Designing a minibinder against the IS66 accessory protein TnpB

The target is TnpB, an accessory protein of IS66 family insertion sequence elements; the chain shown may be one domain of it. Its binding site combines a beta strand with neighboring helices and loops, and mixes hydrophobic side chains with several arginines.

Target sequence: MGIEAVCGAAESKSGMYWVVGASVDFRCGAERLLMQVREVLGRNPLDGSAFVFRNRRSNRIKVLRVDAQGVWLATRRLHEGRFCWVSALEPMASLTRRQFRWLCAGVDWQRLSASLPLEMQV

The binder has 67 residues, arranged as a strand, two helices and a second strand that pairs with the target's.

Starting binder: QVETFKYPGNEPKRRDLEEGIEFIERILRELERAGDDEKIRYYRELLEELRKALERLDHARWEVTRV

Computed backbone of the complex, before any changes:
Amino acid sequence: MGIEAVCGAAESKSGMYWVVGASVDFRCGAERLLMQVREVLGRNPLDGSAFVFRNRRSNRIKVLRVDAQGVWLATRRLHEGRFCWVSALEPMASLTRRQFRWLCAGVDWQRLSASLPLEMQV
Amino acid sequence: QVETFKYPGNEPKRRDLEEGIEFIERILRELERAGDDEKIRYYRELLEELRKALERLDHARWEVTRV
Repeated sequence: MGIEAVCGAAESKSGMYWVVGASVDFRCGAERLLMQVREVLGRNPLDGSAFVFRNRRSNRIKVLRVDAQGVWLATRRLHEGRFCWVSALEPMASLTRRQFRWLCAGVDWQRLSASLPLEMQV
Repeated sequence: QVETFKYPGNEPKRRDLEEGIEFIERILRELERAGDDEKIRYYRELLEELRKALERLDHARWEVTRV
């Protein structure tokens, strides 16, 4: 199975958006987070999915995604407040694209999701 | 090997929040006519949070690396 087959699979699929409940050590780089996705979460990180992780304080997030151009790691920090999160005991949960963006924007995406029609959340 | 550049395509946009604000504003107009004080407080609180998040979005910084 060559690099082209892996890149092609990632390019051809609309992936899922996953929020990971437990915090991670933010000294971890992309390779360690990929290993955690594969070995701890039991997911294929090359299927086009995005995974969002938080630090212990929930004031920083890292978003991991693999596509044809490489392994992307995006980090954001809030100056005030915390990102709204699922239970720390939840291994991971799926989000819609809009819920994922609301989470990353730092709003209470759970309250917002409960208030808006489903078609506004995709 | 590690480059800083714009996050490709998954970055929250102003429109993601603006649509929510517009919808909540409509809900509030109906509730204010009906006089449901508890629901009015609930949605006003959510609306305030959305507006604050929209302001923060203008100053949001993402550090993006590709390997």

The structures and binding effects described here are model predictions rather than measurements, so experiments could show something different. Each variant is compared with the parent sequence, meaning the best design up to that point.

1. Q: What happens with Ala60Met, in the binder's loop before strand 2, and Val67Phe, at that strand's end? A: The pair is predicted to boost binding, and both mutations enter the parent sequence. Ala60 only grazes target Arg76, whereas methionine rests against Arg76 and Leu78. Phe67 keeps the backbone hydrogen bond to target Val71 and adds packing against Ala30, Val71 and Leu73. Both larger side chains plausibly bury more hydrophobic surface, though their contributions cannot be separated.

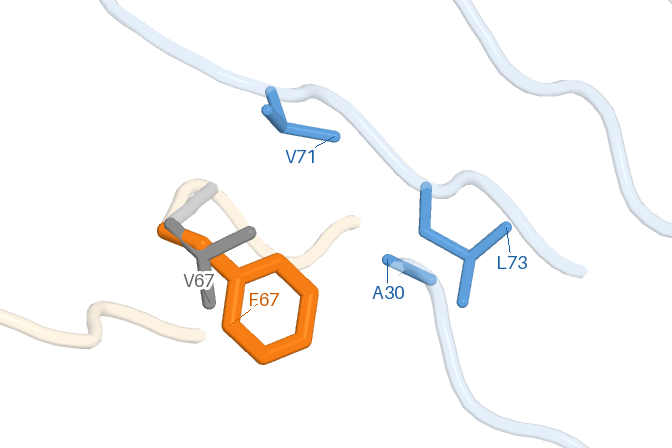
Val67Phe beside target Ala30, Val71 and Leu73, with the old side chain gray, the new one orange and target residues blue. Dashes in these pictures mark polar contacts in a single prediction; the discussion ignores those that don't recur across predictions.

2. Q: How does Asp16Gln, in the binder's first helix, fare? A: It is predicted to bind far worse. Aspartate forms salt bridges with target Arg98 and Arg101. Neutral glutamine loses both and lies against target Val122 as the binder shifts position. This suggests that the negative charge helps anchor the helix.

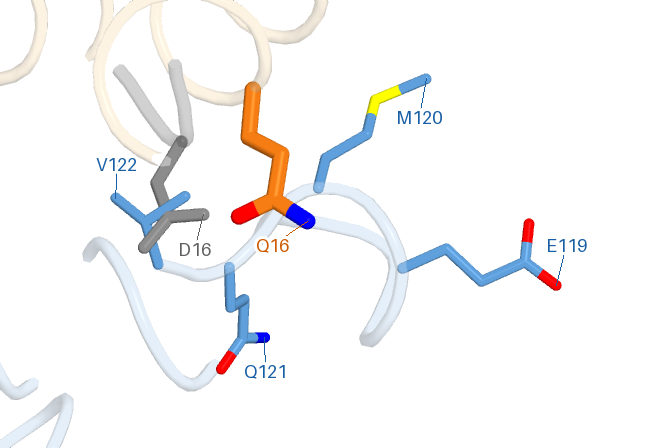
Asp16Gln near target Met120, Gln121 and Val122, with the old binder overlaid on the new pose.

3. Q: What does Trp62Leu do in the binder's second strand? A: Predicted binding diminishes sharply. Tryptophan nestles among target Cys7, Ile61, Val63, Ala74, Thr75, Arg76, Phe100 and Cys104, while leucine merely brushes Ala74, Thr75 and Arg76. Although hydrophobic, leucine seems too small to fill this largely nonpolar pocket.

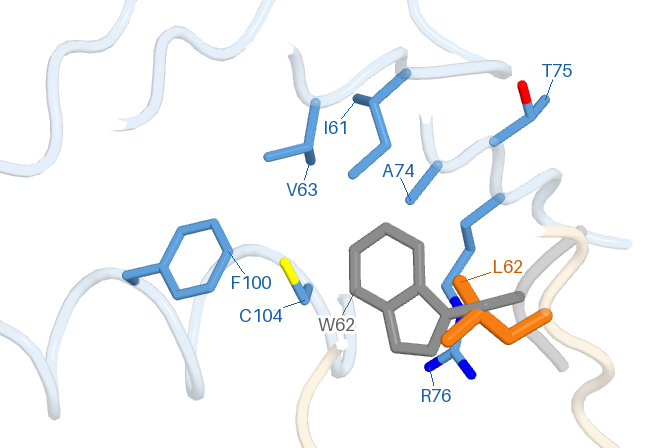
Trp62Leu among target Ile61, Val63, Ala74, Arg76, Phe100 and Cys104.

4. Q: What follows from Ala53Tyr, in the binder's second helix? A: This variant is predicted to bind much worse. Alanine sits at the edge of contact with target Ala105 and Val107. Tyrosine presses against both, reaches Trp102 and hydrogen bonds to Arg101, but the binder moves, and its Asn10 and Pro12 lose target contacts. The ring probably needs more room than the original arrangement allows.

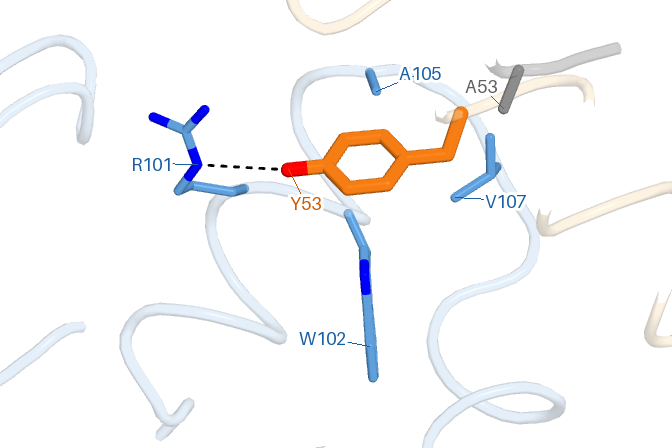
Ala53Tyr with target Arg101, Trp102, Ala105 and Val107, the old binder superimposed on the new pose.

5. Q: How do Glu49Pro and Leu57Asp, both in binder helix 2, affect the design? A: Together they are predicted to diminish binding greatly. Glu49 lies against target Val107 and hydrogen bonds to the Asp108 backbone, whereas proline only skims Val107. Asp57 gives up leucine's contact with target Ala105. Proline may distort the helix, and aspartate may suit a nonpolar neighbor poorly; either or both could matter.

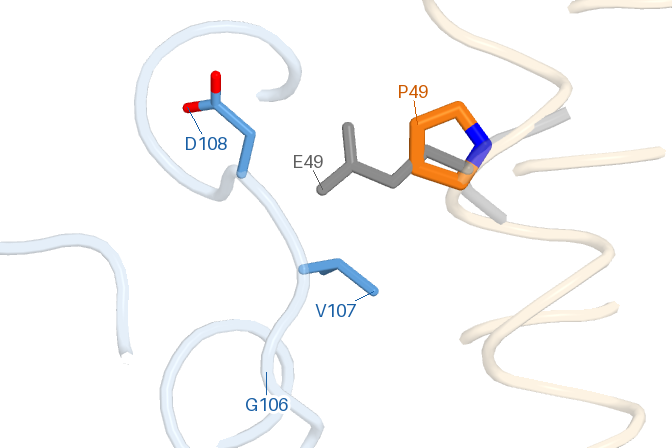
Glu49Pro next to target Gly106, Val107 and Asp108.

6. Q: What about Asp16Tyr, in binder helix 1? A: The prediction is for far worse binding. Tyrosine still lies against target Arg98 and Arg101 and hydrogen bonds to the latter, but the salt bridges are gone. Taken with the glutamine variant, this implies that neutral contacts are a poor substitute for charge pairing here.

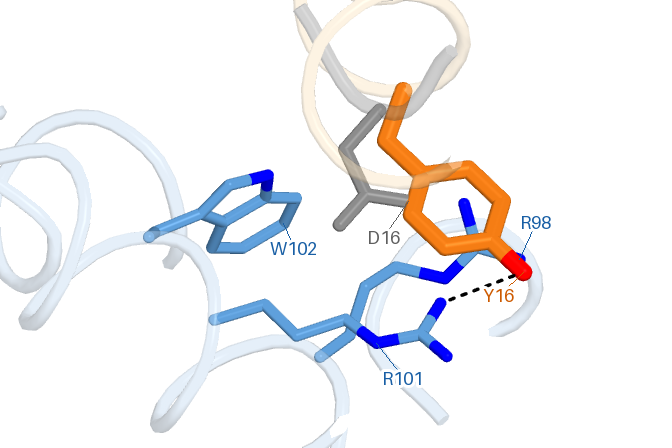
Asp16Tyr alongside target Arg98, Arg101 and Trp102.

7. Q: What is the effect of Tyr7Glu, in the binder's first strand? A: Predicted binding is about unchanged, and the parent sequence stays. Tyrosine covers target Ile3 and Cys7, while glutamate finds no lasting partner. Binder Pro8 takes up contact with those same residues and Phe5 meets target Trp72, which may make up for the loss.

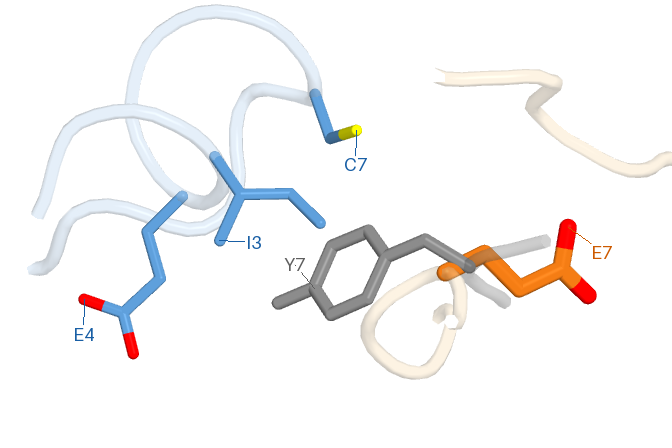
Tyr7Glu near target Ile3, Glu4 and Cys7.

8. Q: How does the binder respond to Leu17Trp in helix 1 with Leu46Glu in helix 2? A: It is predicted to bind worse. Trp17 extends leucine's contact with target Ala105 to Trp102 and Val107. Glu46 stays against target Arg111 and Leu112, adding hydrogen bonds to Ser115 and the Leu112 backbone. However, binder Asn10 and Lys13 lose their hydrogen bonds to the target. Fitting a bulky ring or partly burying a charge may cost more than the new contacts return.

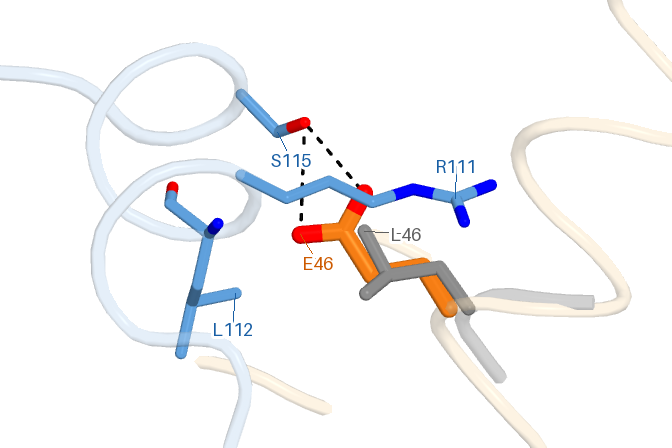
Leu46Glu with target Arg111, Leu112 and Ser115.

9. Q: What comes of Arg56Asp, late in binder helix 2? A: The mutation is predicted to diminish binding severely. Arginine forms a salt bridge with target Glu80, while aspartate has no stable target contact. A short, negative side chain probably lacks both the reach and the charge suited to this spot.

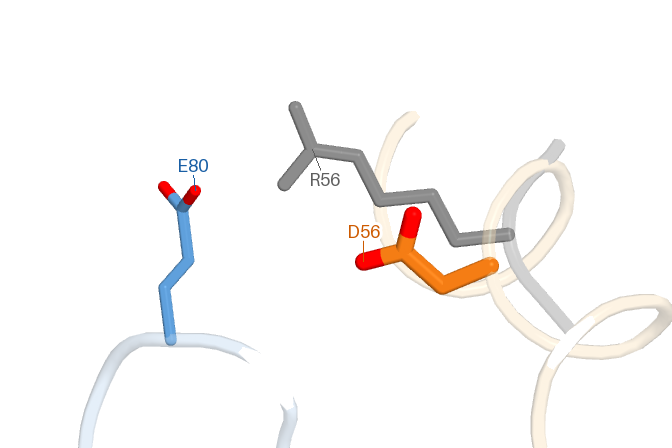
Arg56Asp and target Glu80.

10. Q: What if the binder carries Glu19Gln in helix 1 and Leu57Asp in helix 2? A: Worse binding is predicted. Gln19 trades a salt bridge with target Arg98 for glancing contact with Arg98 and Met120, and Asp57 again loses touch with target Ala105. A charge pair and a nonpolar contact disappear together, so neither can take the blame alone.

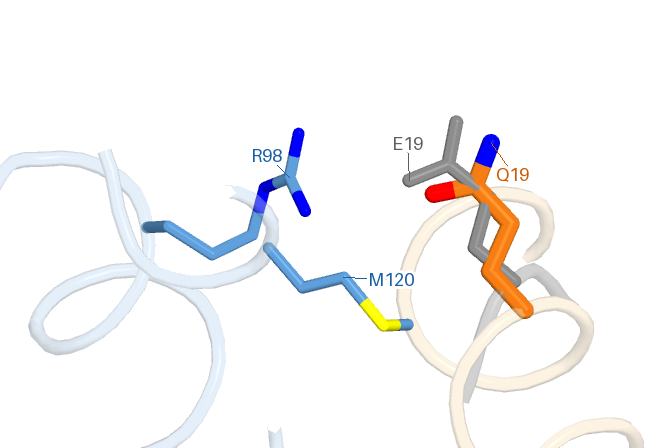
Glu19Gln beside target Arg98 and Met120.

11. Q: How do Met60Arg, in the binder's loop, and Glu63Arg, in strand 2, turn out? A: They are predicted to diminish binding. Methionine's packing against target Arg76 and Leu78 vanishes, and Arg60 finds no steady replacement. Position 63 keeps its backbone hydrogen bond to target Thr75. Lost packing or added positive charge near the target's arginines could be responsible.

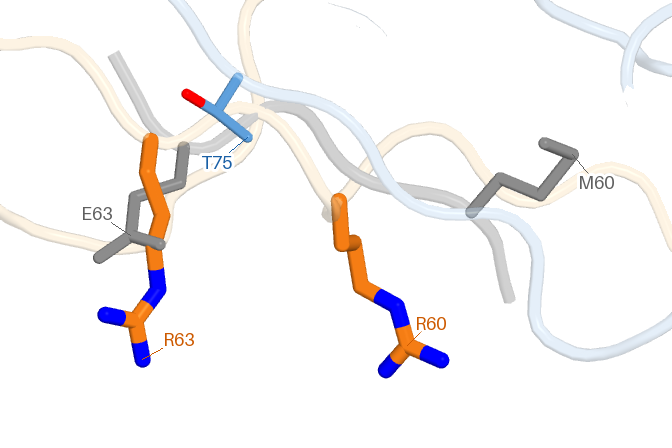
Met60Arg and Glu63Arg with target Thr75, the old binder overlaid on the new pose.

12. Q: What do Glu19Arg and Glu45Arg, in binder helices 1 and 2 respectively, do? A: The variant is predicted to bind about as well as the parent sequence, which is retained. The glutamates' salt bridges to target Arg98 and Arg111 both disappear; Arg19 sits near the like-charged Arg98, and Arg45 has no steady partner. Binder Glu49 now pairs with target Arg111, perhaps compensating. The two original bridges appear dispensable in this setting.

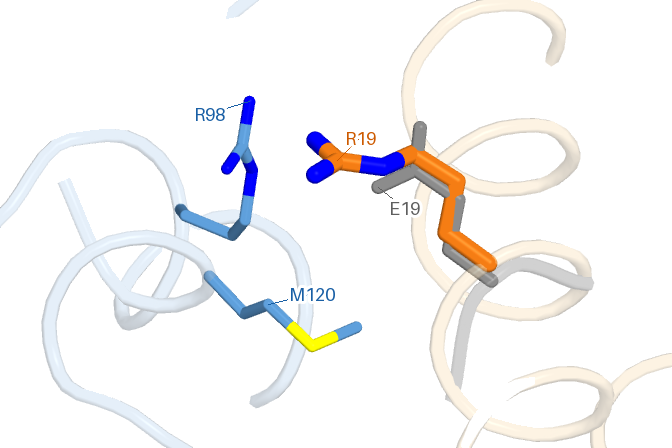
Glu19Arg near target Arg98 and Met120.

13. Q: What results from Asp16Met in binder helix 1 plus Val64Leu in strand 2? A: This combination is predicted to bind worse. Met16 touches target Arg101 and Trp102 but cannot form aspartate's salt bridges. Leu64 keeps valine's contacts with target Ile3, Trp72 and Ala74 and adds Cys7. The decline fits the other replacements of Asp16, although leucine's own effect remains unknown.

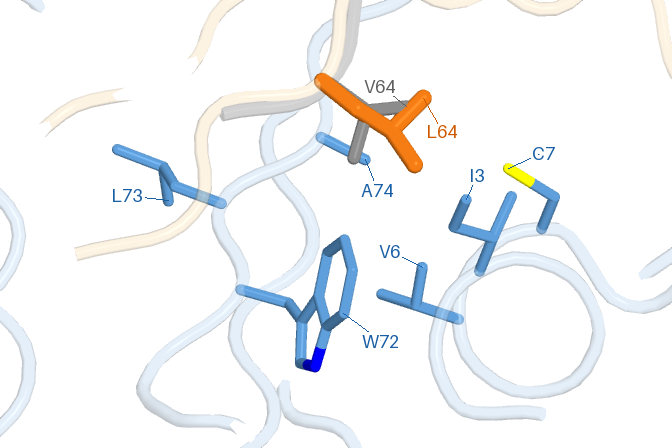
Val64Leu among target Ile3, Cys7, Trp72 and Ala74.

14. Q: Where do Tyr42Phe in helix 2 and Glu63Arg in strand 2 leave the binder? A: Predicted binding holds roughly steady, and neither mutation is carried forward. Without tyrosine's hydroxyl, Phe42 loses the hydrogen bond to target Ser115, and its backbone hydrogen bond and packing with Arg111 fade to a light touch. Arg63 preserves the backbone pairing with target Thr75, which needs no particular side chain. The contacts do not explain why the losses cost so little.

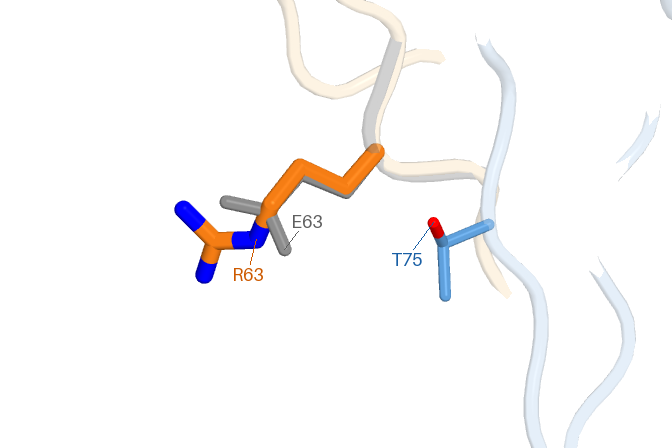
Glu63Arg next to target Thr75.

15. Q: What about Glu45Trp in binder helix 2 together with Arg66Ile in strand 2? A: The variant is predicted to bind far worse. In the parent sequence, Glu45 forms a salt bridge with target Arg111, and Arg66 lies against target Gln69 and Trp72. The mutated binder cannot be placed reliably on the target, so its contacts offer no explanation.

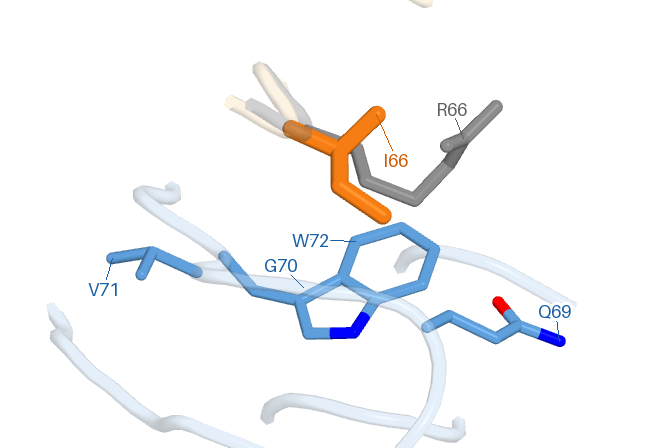
Arg66Ile with target Gln69, Gly70, Val71 and Trp72.

16. Q: How does Lys13Ile, in binder helix 1, fare? A: It is predicted to bind better and becomes the parent sequence. Lysine hydrogen bonds to the target's Cys7 backbone and contacts Arg76, Arg101 and Cys104, but brings its positive charge close to Arg76. Isoleucine settles against target Arg101 and Ala105. Binder Arg56 also gains a hydrogen bond to that alanine's backbone, while binder Leu57 loses contact with it. Relief of repulsion, together with nonpolar packing, plausibly outweighs the losses.

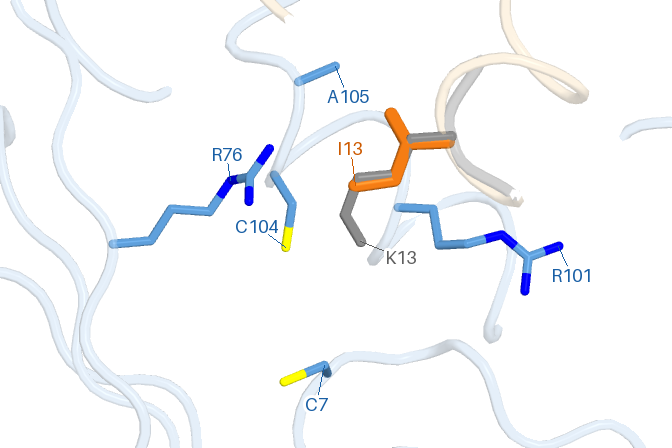
Lys13Ile amid target Cys7, Arg76, Arg101, Cys104 and Ala105.

17. Q: What happens with Ile13Asp and Glu19Tyr, both in binder helix 1? A: Binding is predicted to diminish greatly. Asp13 exchanges isoleucine's packing for salt bridges with target Arg76 and Arg101. Tyr19 keeps contact with target Met120 but loses the bridge to Arg98. Binder Leu17 and Trp62 also part from target Ala105 and Phe100, respectively. The new charge pairs may fail to repay the lost packing, but the two mutations' effects cannot be disentangled.

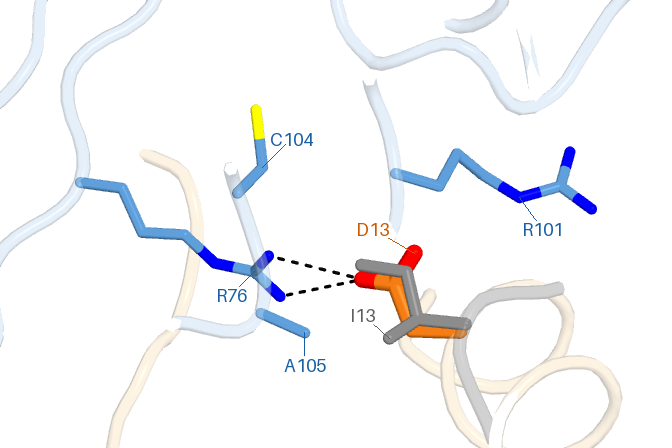
Ile13Asp beside target Arg76, Arg101, Cys104 and Ala105.

The best design overall is variant 16, which carries Lys13Ile, Ala60Met and Val67Phe. It is predicted to bind far better than the starting binder, with a confidently modelled interface.

Final binder: QVETFKYPGNEPIRRDLEEGIEFIERILRELERAGDDEKIRYYRELLEELRKALERLDHMRWEVTRF

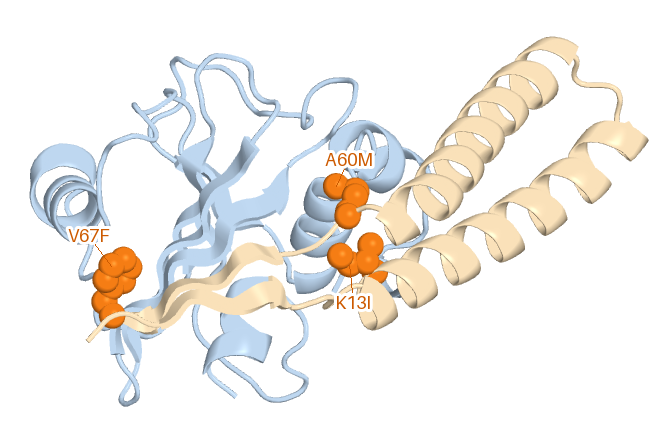
The final complex, with the target pale blue, the binder pale orange and side chains that differ from the start as orange spheres.

Against this target, the predictions favor a binder strand whose backbone at positions 63, 65 and 67 pairs with target Thr75, Leu73 and Val71, with a large aromatic, Trp62, filling the adjacent pocket. Hydrophobic Met60 and Phe67 are favored as a pair. In the binder's helices, they favor a negative charge at 16 for target Arg98 and Arg101, nonpolar isoleucine at 13 and a small residue at 53. They also prefer arginine to aspartate at 56; in the final design it lies against target Leu78 and hydrogen bonds to the Ala105 and Gly106 backbone.

Binder positions 7, 19, 42, 45 and 63 appear more tolerant, at least in some variants. The predictions argue against neutralizing Asp16, shrinking Trp62, crowding position 53 or reversing the charge at 56. With less certainty, because these mutations come paired with others, they also disfavor proline within helix 2 and acidic replacements for Leu46 and Leu57.